The target here is a DZIP3-like HEPN domain-containing protein from the mussel Mytilus, and the binder is an 83-residue helical minibinder. Every structure and every verdict on this page is computed: mutants are ranked by predicted interface scores, and nobody has measured an affinity.

Target sequence: MALSKVAAMPSLTEEETNFLRFANLLIRISPKAVRIVFDKYFQPCGLNVVLTQSKGKLEFLNQRKILNKSQMDLLYPSQGNSKSSDMDLTLMICLLRNLQKMKIEDLLPAAALISEEADLSRIKYYRNWIAHNTDGYIDKQDFLAMWINVCEVNPHVFN

Starting design: MSEEKKSPEELAEFFGRFSVGIAEVMLRLYERGKAGDPKEFFAEVIKNEMKGMAEIFVDILEKYAEDEKFKQFVKFLREKLKE

Predicted complex (target, then binder):
Amino acid sequence: MALSKVAAMPSLTEEETNFLRFANLLIRISPKAVRIVFDKYFQPCGLNVVLTQSKGKLEFLNQRKILNKSQMDLLYPSQGNSKSSDMDLTLMICLLRNLQKMKIEDLLPAAALISEEADLSRIKYYRNWIAHNTDGYIDKQDFLAMWINVCEVNPHVFN
Amino acid sequence: MSEEKKSPEELAEFFGRFSVGIAEVMLRLYERGKAGDPKEFFAEVIKNEMKGMAEIFVDILEKYAEDEKFKQFVKFLREKLKE
Repeated sequence: MALSKVAAMPSLTEEETNFLRFANLLIRISPKAVRIVFDKYFQPCGLNVVLTQSKGKLEFLNQRKILNKSQMDLLYPSQGNSKSSDMDLTLMICLLRNLQKMKIEDLLPAAALISEEADLSRIKYYRNWIAHNTDGYIDKQDFLAMWINVCEVNPHVFN
Repeated sequence: MSEEKKSPEELAEFFGRFSVGIAEVMLRLYERGKAGDPKEFFAEVIKNEMKGMAEIFVDILEKYAEDEKFKQFVKFLREKLKE
């Protein structure tokens, strides 16, 4: 469905656009940290060795709709090898959870837990919070007030 | 919680705490992942990926950080953005 973005979009306020840009930057930079952990666990044996040995389990996850076709195509490309640099946060978390048996949960862990599994769970939680809160749970006046309070009315931000 | 509407002030505090949380997690994960100097790597990532928005990010971290060790890291980030 390539060309729908050429159609006129509804106008967004500058503040809504800045929030979406900032939230997307936070989501985009967090996968870099997760990839370091991902590579720590998958690179010793080799990512593609592990994927070959685990194909049956990953096909089962695809049958259960836990992995979609696009994700399966990244894992088993028709040409070349799968690379962690091509994976998003969701796919990396899925493989850590299912192939490395990490207890990565959906809820925000207790603040005192600073284990690797707890931190991965936190990143997943924060990404999901942003995704759900950009789709209409915050009306425009509440969003503006929230953004101003976050930034403390910095003249360089709101002049 | 699913039907409870939060005030703008509550949402701002949540977003500020969530931004600190992301930053703390990223730093810890960099430390675990054997990335050279994790603090320098973090600074480089936000300079390259957030550019002008990196100062806003540091402003938020300064406002909402509570841990003294992390506050010192935020001061380090501020200095790195001036370079």

The starting design lies mostly against helices of the target, and its first helix does most of the work. Phe15 and Phe18 of the binder sit among the target's Phe19, Phe22, Leu26, Tyr126 and Trp129. Further along, Met26, Leu29 and Tyr30 lie against the target's Ala33 and its neighbours, while Arg28 and Arg32 form salt bridges with the target's Asp119. The second and third helices add Met50, Met53 and Phe57 around the target's Phe22. Near the start of the chain, Lys5 pairs with the target's Asp139 and Asp142.

Each mutant below is built on the reference, meaning the best design so far. The starting design is the first reference.

## Mutant 1: Arg28 and Leu29

This mutant carries leucine in place of Arg28 and phenylalanine in place of Leu29. The binder bearing both replacements is predicted to engage the target far less tightly than the reference does, so the reference stays. In the reference, Arg28 forms a salt bridge with the target's Asp119, and Leu29 packs against the target's Ala33 and Val37. The model finds no placement of the mutant that it trusts, so there are no new contacts to read. Uncharged leucine cannot replace the salt bridge, which probably contributes, but the pair is not separated.

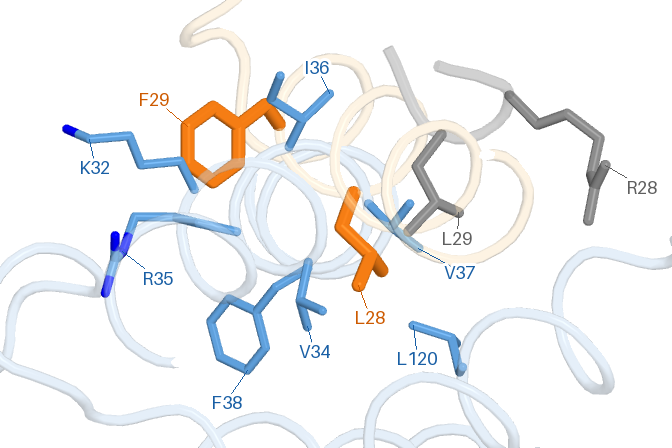
Leucine in place of Arg28 and phenylalanine in place of Leu29, laid onto the earlier pose near the target's Ile36, Val37 and Leu120, with old side chains gray, new ones orange and target residues blue. The close-ups each come from a single predicted structure, whose polar contacts are dashed; the text follows the consensus of the predictions, so the two can differ.

## Mutant 2: Phe18 and Arg28

Here methionine stands in place of Phe18 and also in place of Arg28. My guess, from the predicted ranking, is that the two replacements weaken binding severely; the reference is kept. Phe18 of the reference packs on the target's Leu26, Tyr126, Trp129 and Ile130, and Arg28 pairs with Asp119. Again the modelled complex is too uncertain to give contacts. Methionine offers neither an aromatic ring nor a positive charge, so both losses may matter.

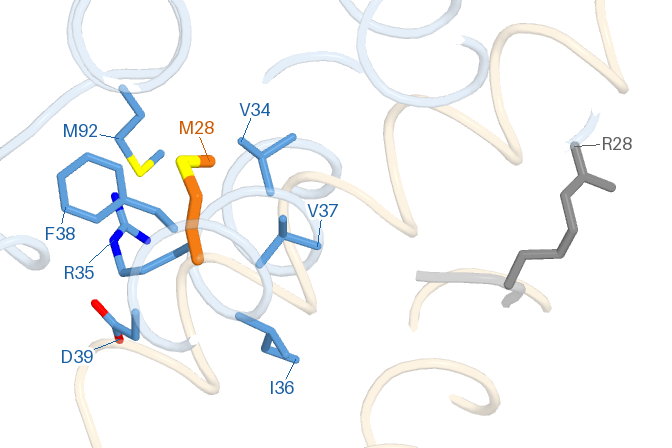
Methionine in place of Arg28, laid onto the earlier pose near the target's Val34, Ile36 and Val37.

## Mutant 3: Tyr30 and Arg32

The replacements are phenylalanine in place of Tyr30 and asparagine in place of Arg32. When you put them into the binder, predicted affinity for the target rises, and this mutant becomes the reference. Phe30 keeps the contacts Tyr30 had with the target's Ala33 and Ile36. Arg32 gives up its salt bridge with Asp119 and its hydrogen bond to the backbone of Ile114; Asn32 instead makes a hydrogen bond through its own backbone to the target's Lys40. The pose shifts, losing the Lys5 salt bridges and bringing the binder's Phe15 onto the target's Leu20 and Phe18 onto Ala23. The gain in greasy contact may outweigh the lost charge pairs, though the contacts don't settle it.

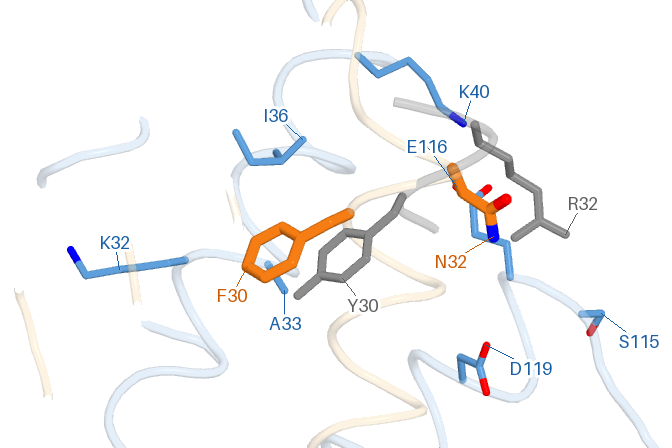
Phenylalanine in place of Tyr30 and asparagine in place of Arg32, with the target's Ala33, Ile36, Lys40 and Asp119.

## Mutant 4: Glu4 and Phe14

This mutant has tyrosine in place of both Glu4 and Phe14. Given these replacements, it is expected to fall far short of the reference, which carries on unchanged. Glu4 has no steady contact with the target, whereas Phe14 packs against the target's Phe143, Met146 and Trp147. No reliable pose emerges for the mutant. One plausible cause is the polar hydroxyl that tyrosine would bring into this greasy site.

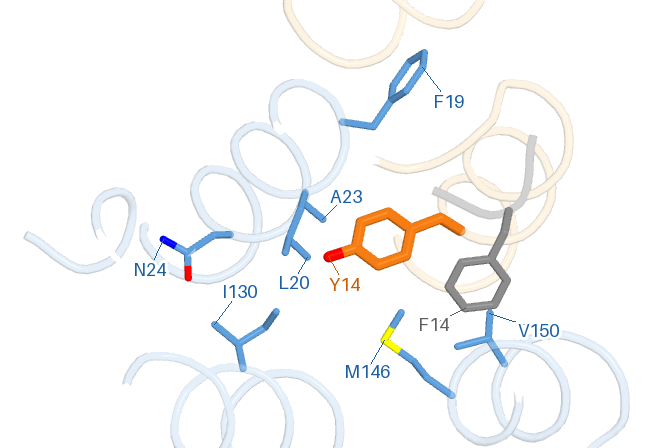
Tyrosine in place of Phe14, laid onto the earlier pose near the target's Phe19, Ile130, Met146 and Val150.

## Mutant 5: Phe30 and Ile56

Histidine goes in place of Phe30, and leucine in place of Ile56. The binder bearing them probably engages the target less tightly than the reference does, by prediction, and is not carried forward. His30 keeps the target's Ile36 but loses Ala33. Leu56 does the opposite of losing ground: it holds Phe22 and adds Trp147 and Cys151. The pose also shifts, and the binder's Phe15, Phe18 and Ile22 each drop a contact. Histidine's greater polarity may suit the Ala33 and Ile36 surface less well than phenylalanine does.

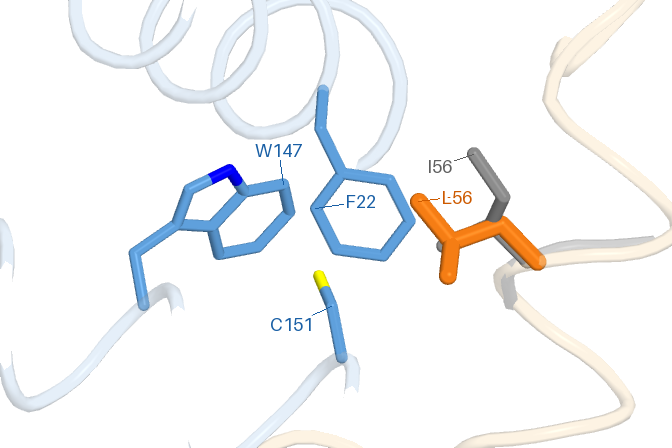
Leucine in place of Ile56, with the target's Phe22, Trp147 and Cys151.

## Mutant 6: Glu4 and Leu29

The replacements are aspartate in place of Glu4 and isoleucine in place of Leu29. My guess, following the prediction, is that they weaken binding badly, and the reference remains. Position 4 has no steady contact with the target before or after. Leu29 touches the target's Ala33, Val37, Asp119 and Leu120; Ile29 keeps Ala33, picks up Ile36 and loses the other three. The two side chains are equally greasy and equal in size, so the difference may lie in shape, with the branch point closer to the backbone in isoleucine.

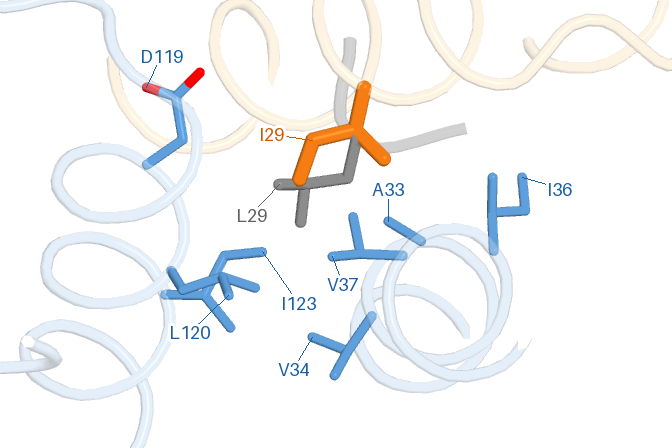
Isoleucine in place of Leu29, with the target's Ala33, Ile36, Val37, Asp119 and Leu120.

## Mutant 7: Leu11 and Val45

Valine takes the place of Leu11, and tyrosine the place of Val45. When you put these into the binder, predicted affinity for the target falls a long way, so the reference holds its place. Leu11 makes only a marginal contact with the target's Leu12, and Val11 makes none that lasts. Tyr45 still packs on the target's Ile29 and Lys32, as Val45 does. Nearby, though, the binder's Glu49 loses its salt bridge with Lys32, perhaps crowded out by the bulkier tyrosine. These changes look too small to explain so large a drop.

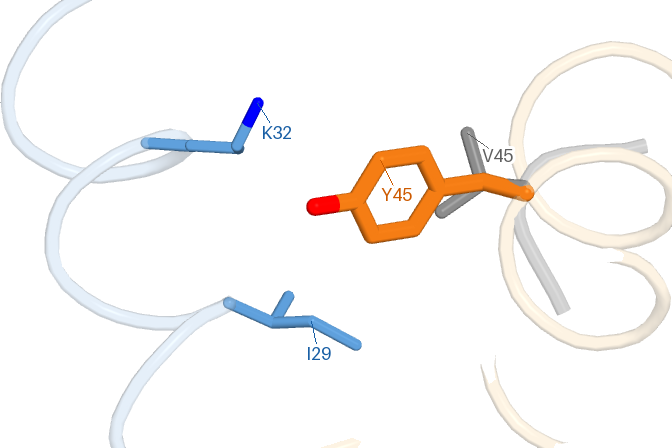
Tyrosine in place of Val45, with the target's Ile29 and Lys32.

## Mutant 8: Met50 and Met53

Phenylalanine is placed at Met50 and glutamate at Met53. Given this pair, the mutant is expected to surpass the reference, and it becomes the new one. Met50 touches only the target's Leu25, while Phe50 reaches Phe22, Leu25 and Leu26. Glu53 keeps the contact with Phe22 that Met53 had and adds a salt bridge with the target's Arg21. A larger greasy surface at one position and an opposite charge at the other both fit the result, but their shares are unknown.

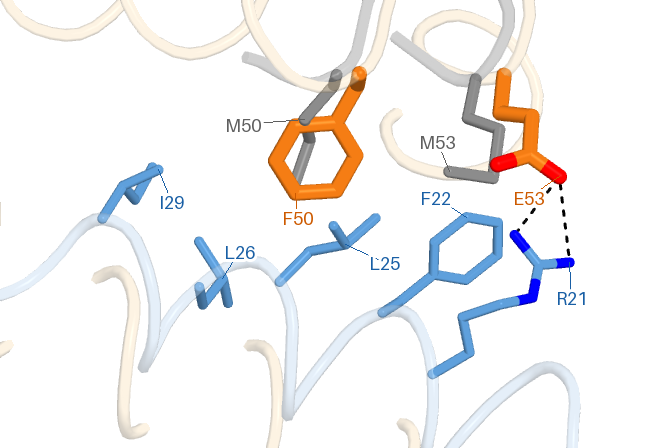
Phenylalanine in place of Met50 and glutamate in place of Met53, with the target's Arg21, Phe22, Leu25 and Leu26.

## Mutant 9: Phe15 and Ile22

This mutant carries isoleucine in place of Phe15 and glutamine in place of Ile22. The binder bearing them is predicted to engage the target less tightly than the reference does, and the reference stays. Phe15 packs on the target's Phe19, Leu20, Trp129 and Ile138; Ile15 keeps only Phe19 and adds Asn18. Ile22 packs on Ala23, Leu26, Ile27 and Tyr126, of which Gln22 retains Leu26 alone. Polar glutamine is likely a poor match for that greasy patch, and the smaller Ile15 may add to the loss.

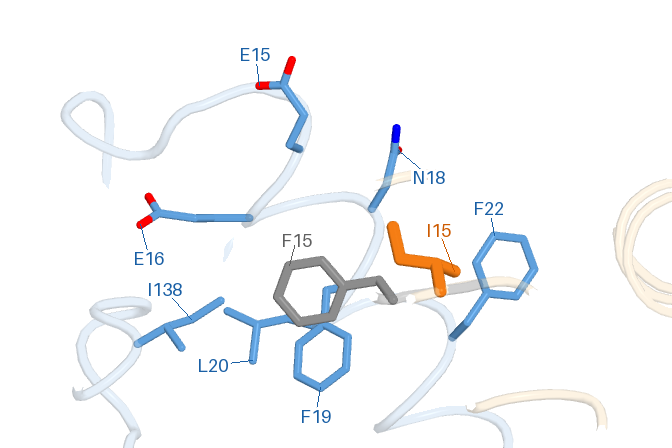
Isoleucine in place of Phe15, with the target's Asn18, Phe19, Leu20 and Ile138.

## Mutant 10: Ala23 and Phe57

Leucine replaces the binder's Ala23, and methionine replaces Phe57. My guess, again from the prediction, is that the pair weakens binding greatly; the reference is unchanged. Leu23 has the same marginal contact with the target's Leu26 that Ala23 had. Met57 keeps Phe22 but loses Leu26. The pose shifts as well, and the binder's Lys6, Phe14 and Ile22 each lose a contact. The loss of the aromatic ring at 57 may contribute, as may the extra bulk at 23.

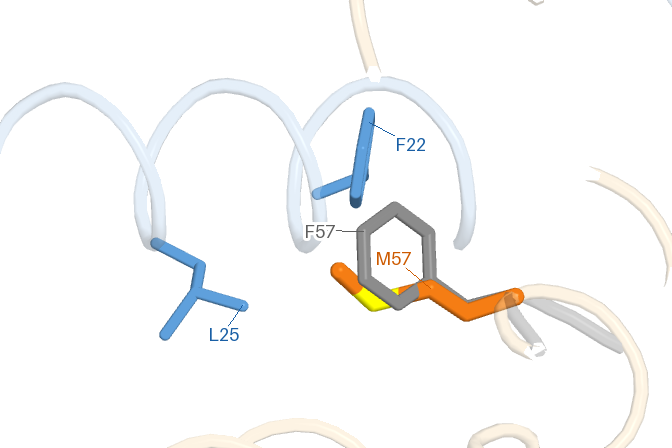
Methionine in place of Phe57, with the target's Phe22 and Leu25.

## Mutant 11: Glu13 and Ala23

The replacements are glutamine for Glu13 and tyrosine for the binder's Ala23. When you put them in, predicted affinity for the target falls sharply, and the reference carries on. Glu13 packs on the target's Trp147, and Gln13 has no steady contact. Tyr23 gains firmer packing on Leu26, yet the pose moves and the binder's Ala12, Phe14 and Phe15 all lose contacts. A side chain as large as tyrosine may push the first helix out of place.

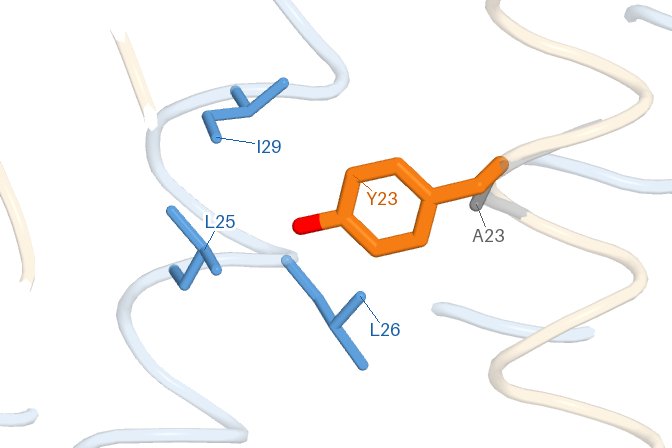
Tyrosine in place of the binder's Ala23, with the target's Leu25, Leu26 and Ile29.

## Mutant 12: Phe14 and Arg17

Tyrosine stands in place of Phe14 and asparagine in place of Arg17. Given these replacements, the mutant is expected to fall short of the reference, which is retained. Phe14 packs on the target's Trp129, Phe143, Met146 and Trp147, and Tyr14 holds none of them steadily. Arg17 only grazes Val150, Cys151 and Asn154, and Asn17 loses even that. The added hydroxyl at 14 is a likely reason, since this pocket is almost entirely greasy.

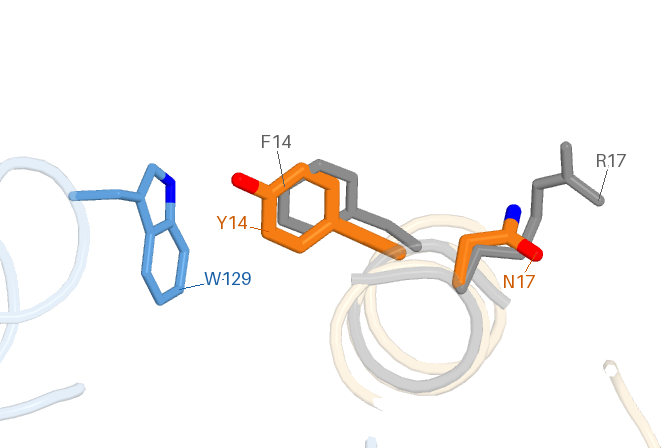
Tyrosine in place of Phe14 and asparagine in place of Arg17, with the target's Trp129.

## Mutant 13: Glu3 and Ile22

Here leucine takes the place of Glu3 and valine the place of Ile22. The binder bearing both is predicted to engage the target more tightly than the reference does, and it becomes the reference. Glu3 has no steady contact; Leu3 packs on the target's Asp139. Val22 keeps Leu26, Ile27 and Tyr126 and gives up Ala23, which the binder's Phe15 now touches instead. Phe18 also gains Ile27. Removing a negative charge from beside Asp139 may help, though valine's share cannot be separated out.

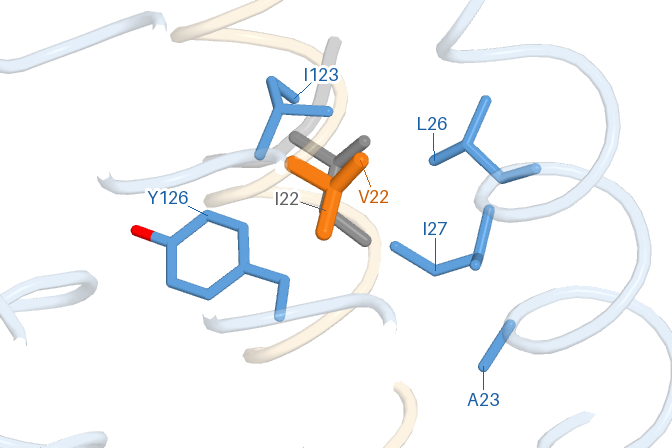
Valine in place of Ile22, with the target's Ala23, Leu26, Ile27 and Tyr126.

## Mutant 14: Leu3 and Phe15

This mutant puts glutamate back in place of Leu3 and isoleucine in place of Phe15. My guess, as predicted, is that the two weaken binding, and the reference stands. Glu3 loses the packing on Asp139. Ile15 keeps the target's Phe19 and Leu20 but loses Ala23 and Trp129. The smaller, non-aromatic side chain probably covers less of this site, but the change at position 3 could also account for part of the drop.

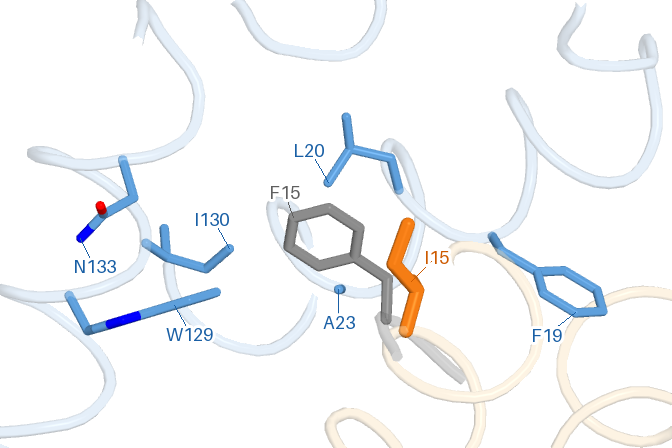
Isoleucine in place of Phe15, with the target's Phe19, Leu20, Ala23 and Trp129.

## Mutant 15: Phe15 and Lys34

Tyrosine replaces Phe15, and glutamate replaces Lys34. When you put these into the binder, predicted affinity for the target holds about level, so the reference is not replaced. Tyr15 keeps all four of Phe15's contacts, adds Ile130, and makes a side-chain hydrogen bond to the backbone of the target's Asn133. Meanwhile the binder's Phe18 loses Trp129, and position 34 goes from a marginal contact with Ile36 to none. Keeping the aromatic ring at 15 probably explains why little changes.

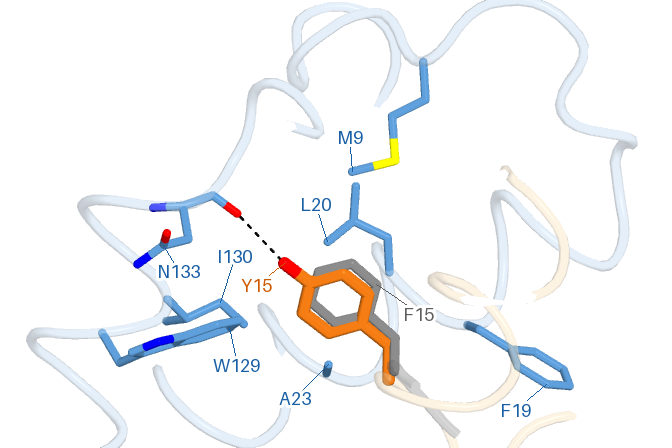
Tyrosine in place of Phe15, with the target's Phe19, Leu20, Trp129, Ile130 and Asn133.

## Mutant 16: Leu29 and Ala35

Glutamine goes in place of Leu29 and lysine in place of the binder's Ala35. Given these, the mutant is expected to fall far short of the reference, which is kept. Gln29 holds on to the target's Val37 but loses Ala33, Asp119 and Leu120. Lys35 loses the packing on Ile36 that Ala35 had. Both replacements bring polarity to a largely greasy stretch, a likely cause of the drop.

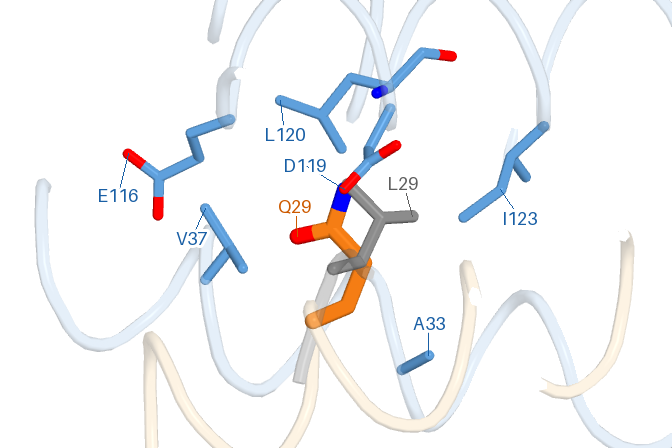
Glutamine in place of Leu29, with the target's Ala33, Val37, Asp119 and Leu120.

## The final design

The best design is Mutant 13, which differs from the start by Leu3, Val22, Phe30, Asn32, Phe50 and Glu53. It is predicted to bind far better than the starting design, with a confident modelled interface.

Final design: MSLEKKSPEELAEFFGRFSVGVAEVMLRLFENGKAGDPKEFFAEVIKNEFKGEAEIFVDILEKYAEDEKFKQFVKFLREKLKE

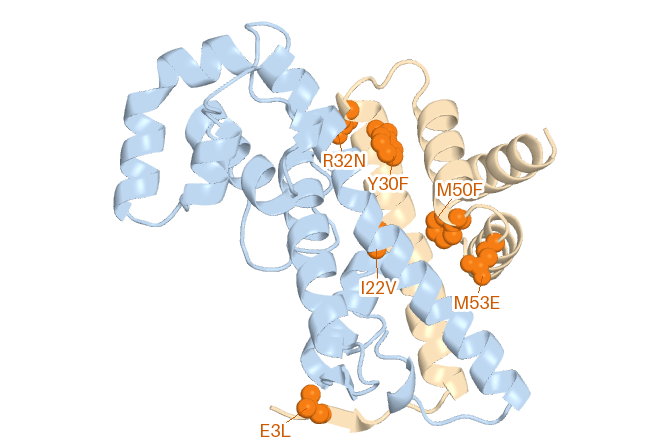
The whole final complex, with the target in pale blue, the binder in pale orange, and the side chains that differ from the start as orange spheres.

## What this target wants from a binder

The predictions favor a greasy, largely aromatic first helix. Phe14 and Phe18 suit the surface around the target's Trp129, and no replacement tried at either helps. Position 15 seems to need an aromatic ring: tyrosine holds level, while isoleucine falls behind twice, each time with a companion change. Position 22 favors a branched greasy side chain such as valine, and glutamine there looks unwise.

Leucine looks best at 29, where phenylalanine, isoleucine and glutamine all come with large predicted losses. Phenylalanine is favored at 30. Arg28 is worth keeping for its salt bridge with Asp119, whereas Arg32 can give way to asparagine. On the other helices, phenylalanine at 50 and 57 covers the target's Phe22 and Leu26, and glutamate at 53 pairs with Arg21. Leucine at 3 is favored beside Asp139.

What to avoid is polarity in the greasy core, bulk at the binder's Ala23, and loss of the charge at 28. Nearly all of this rests on paired changes, so each single-position lesson is a lead to test alone.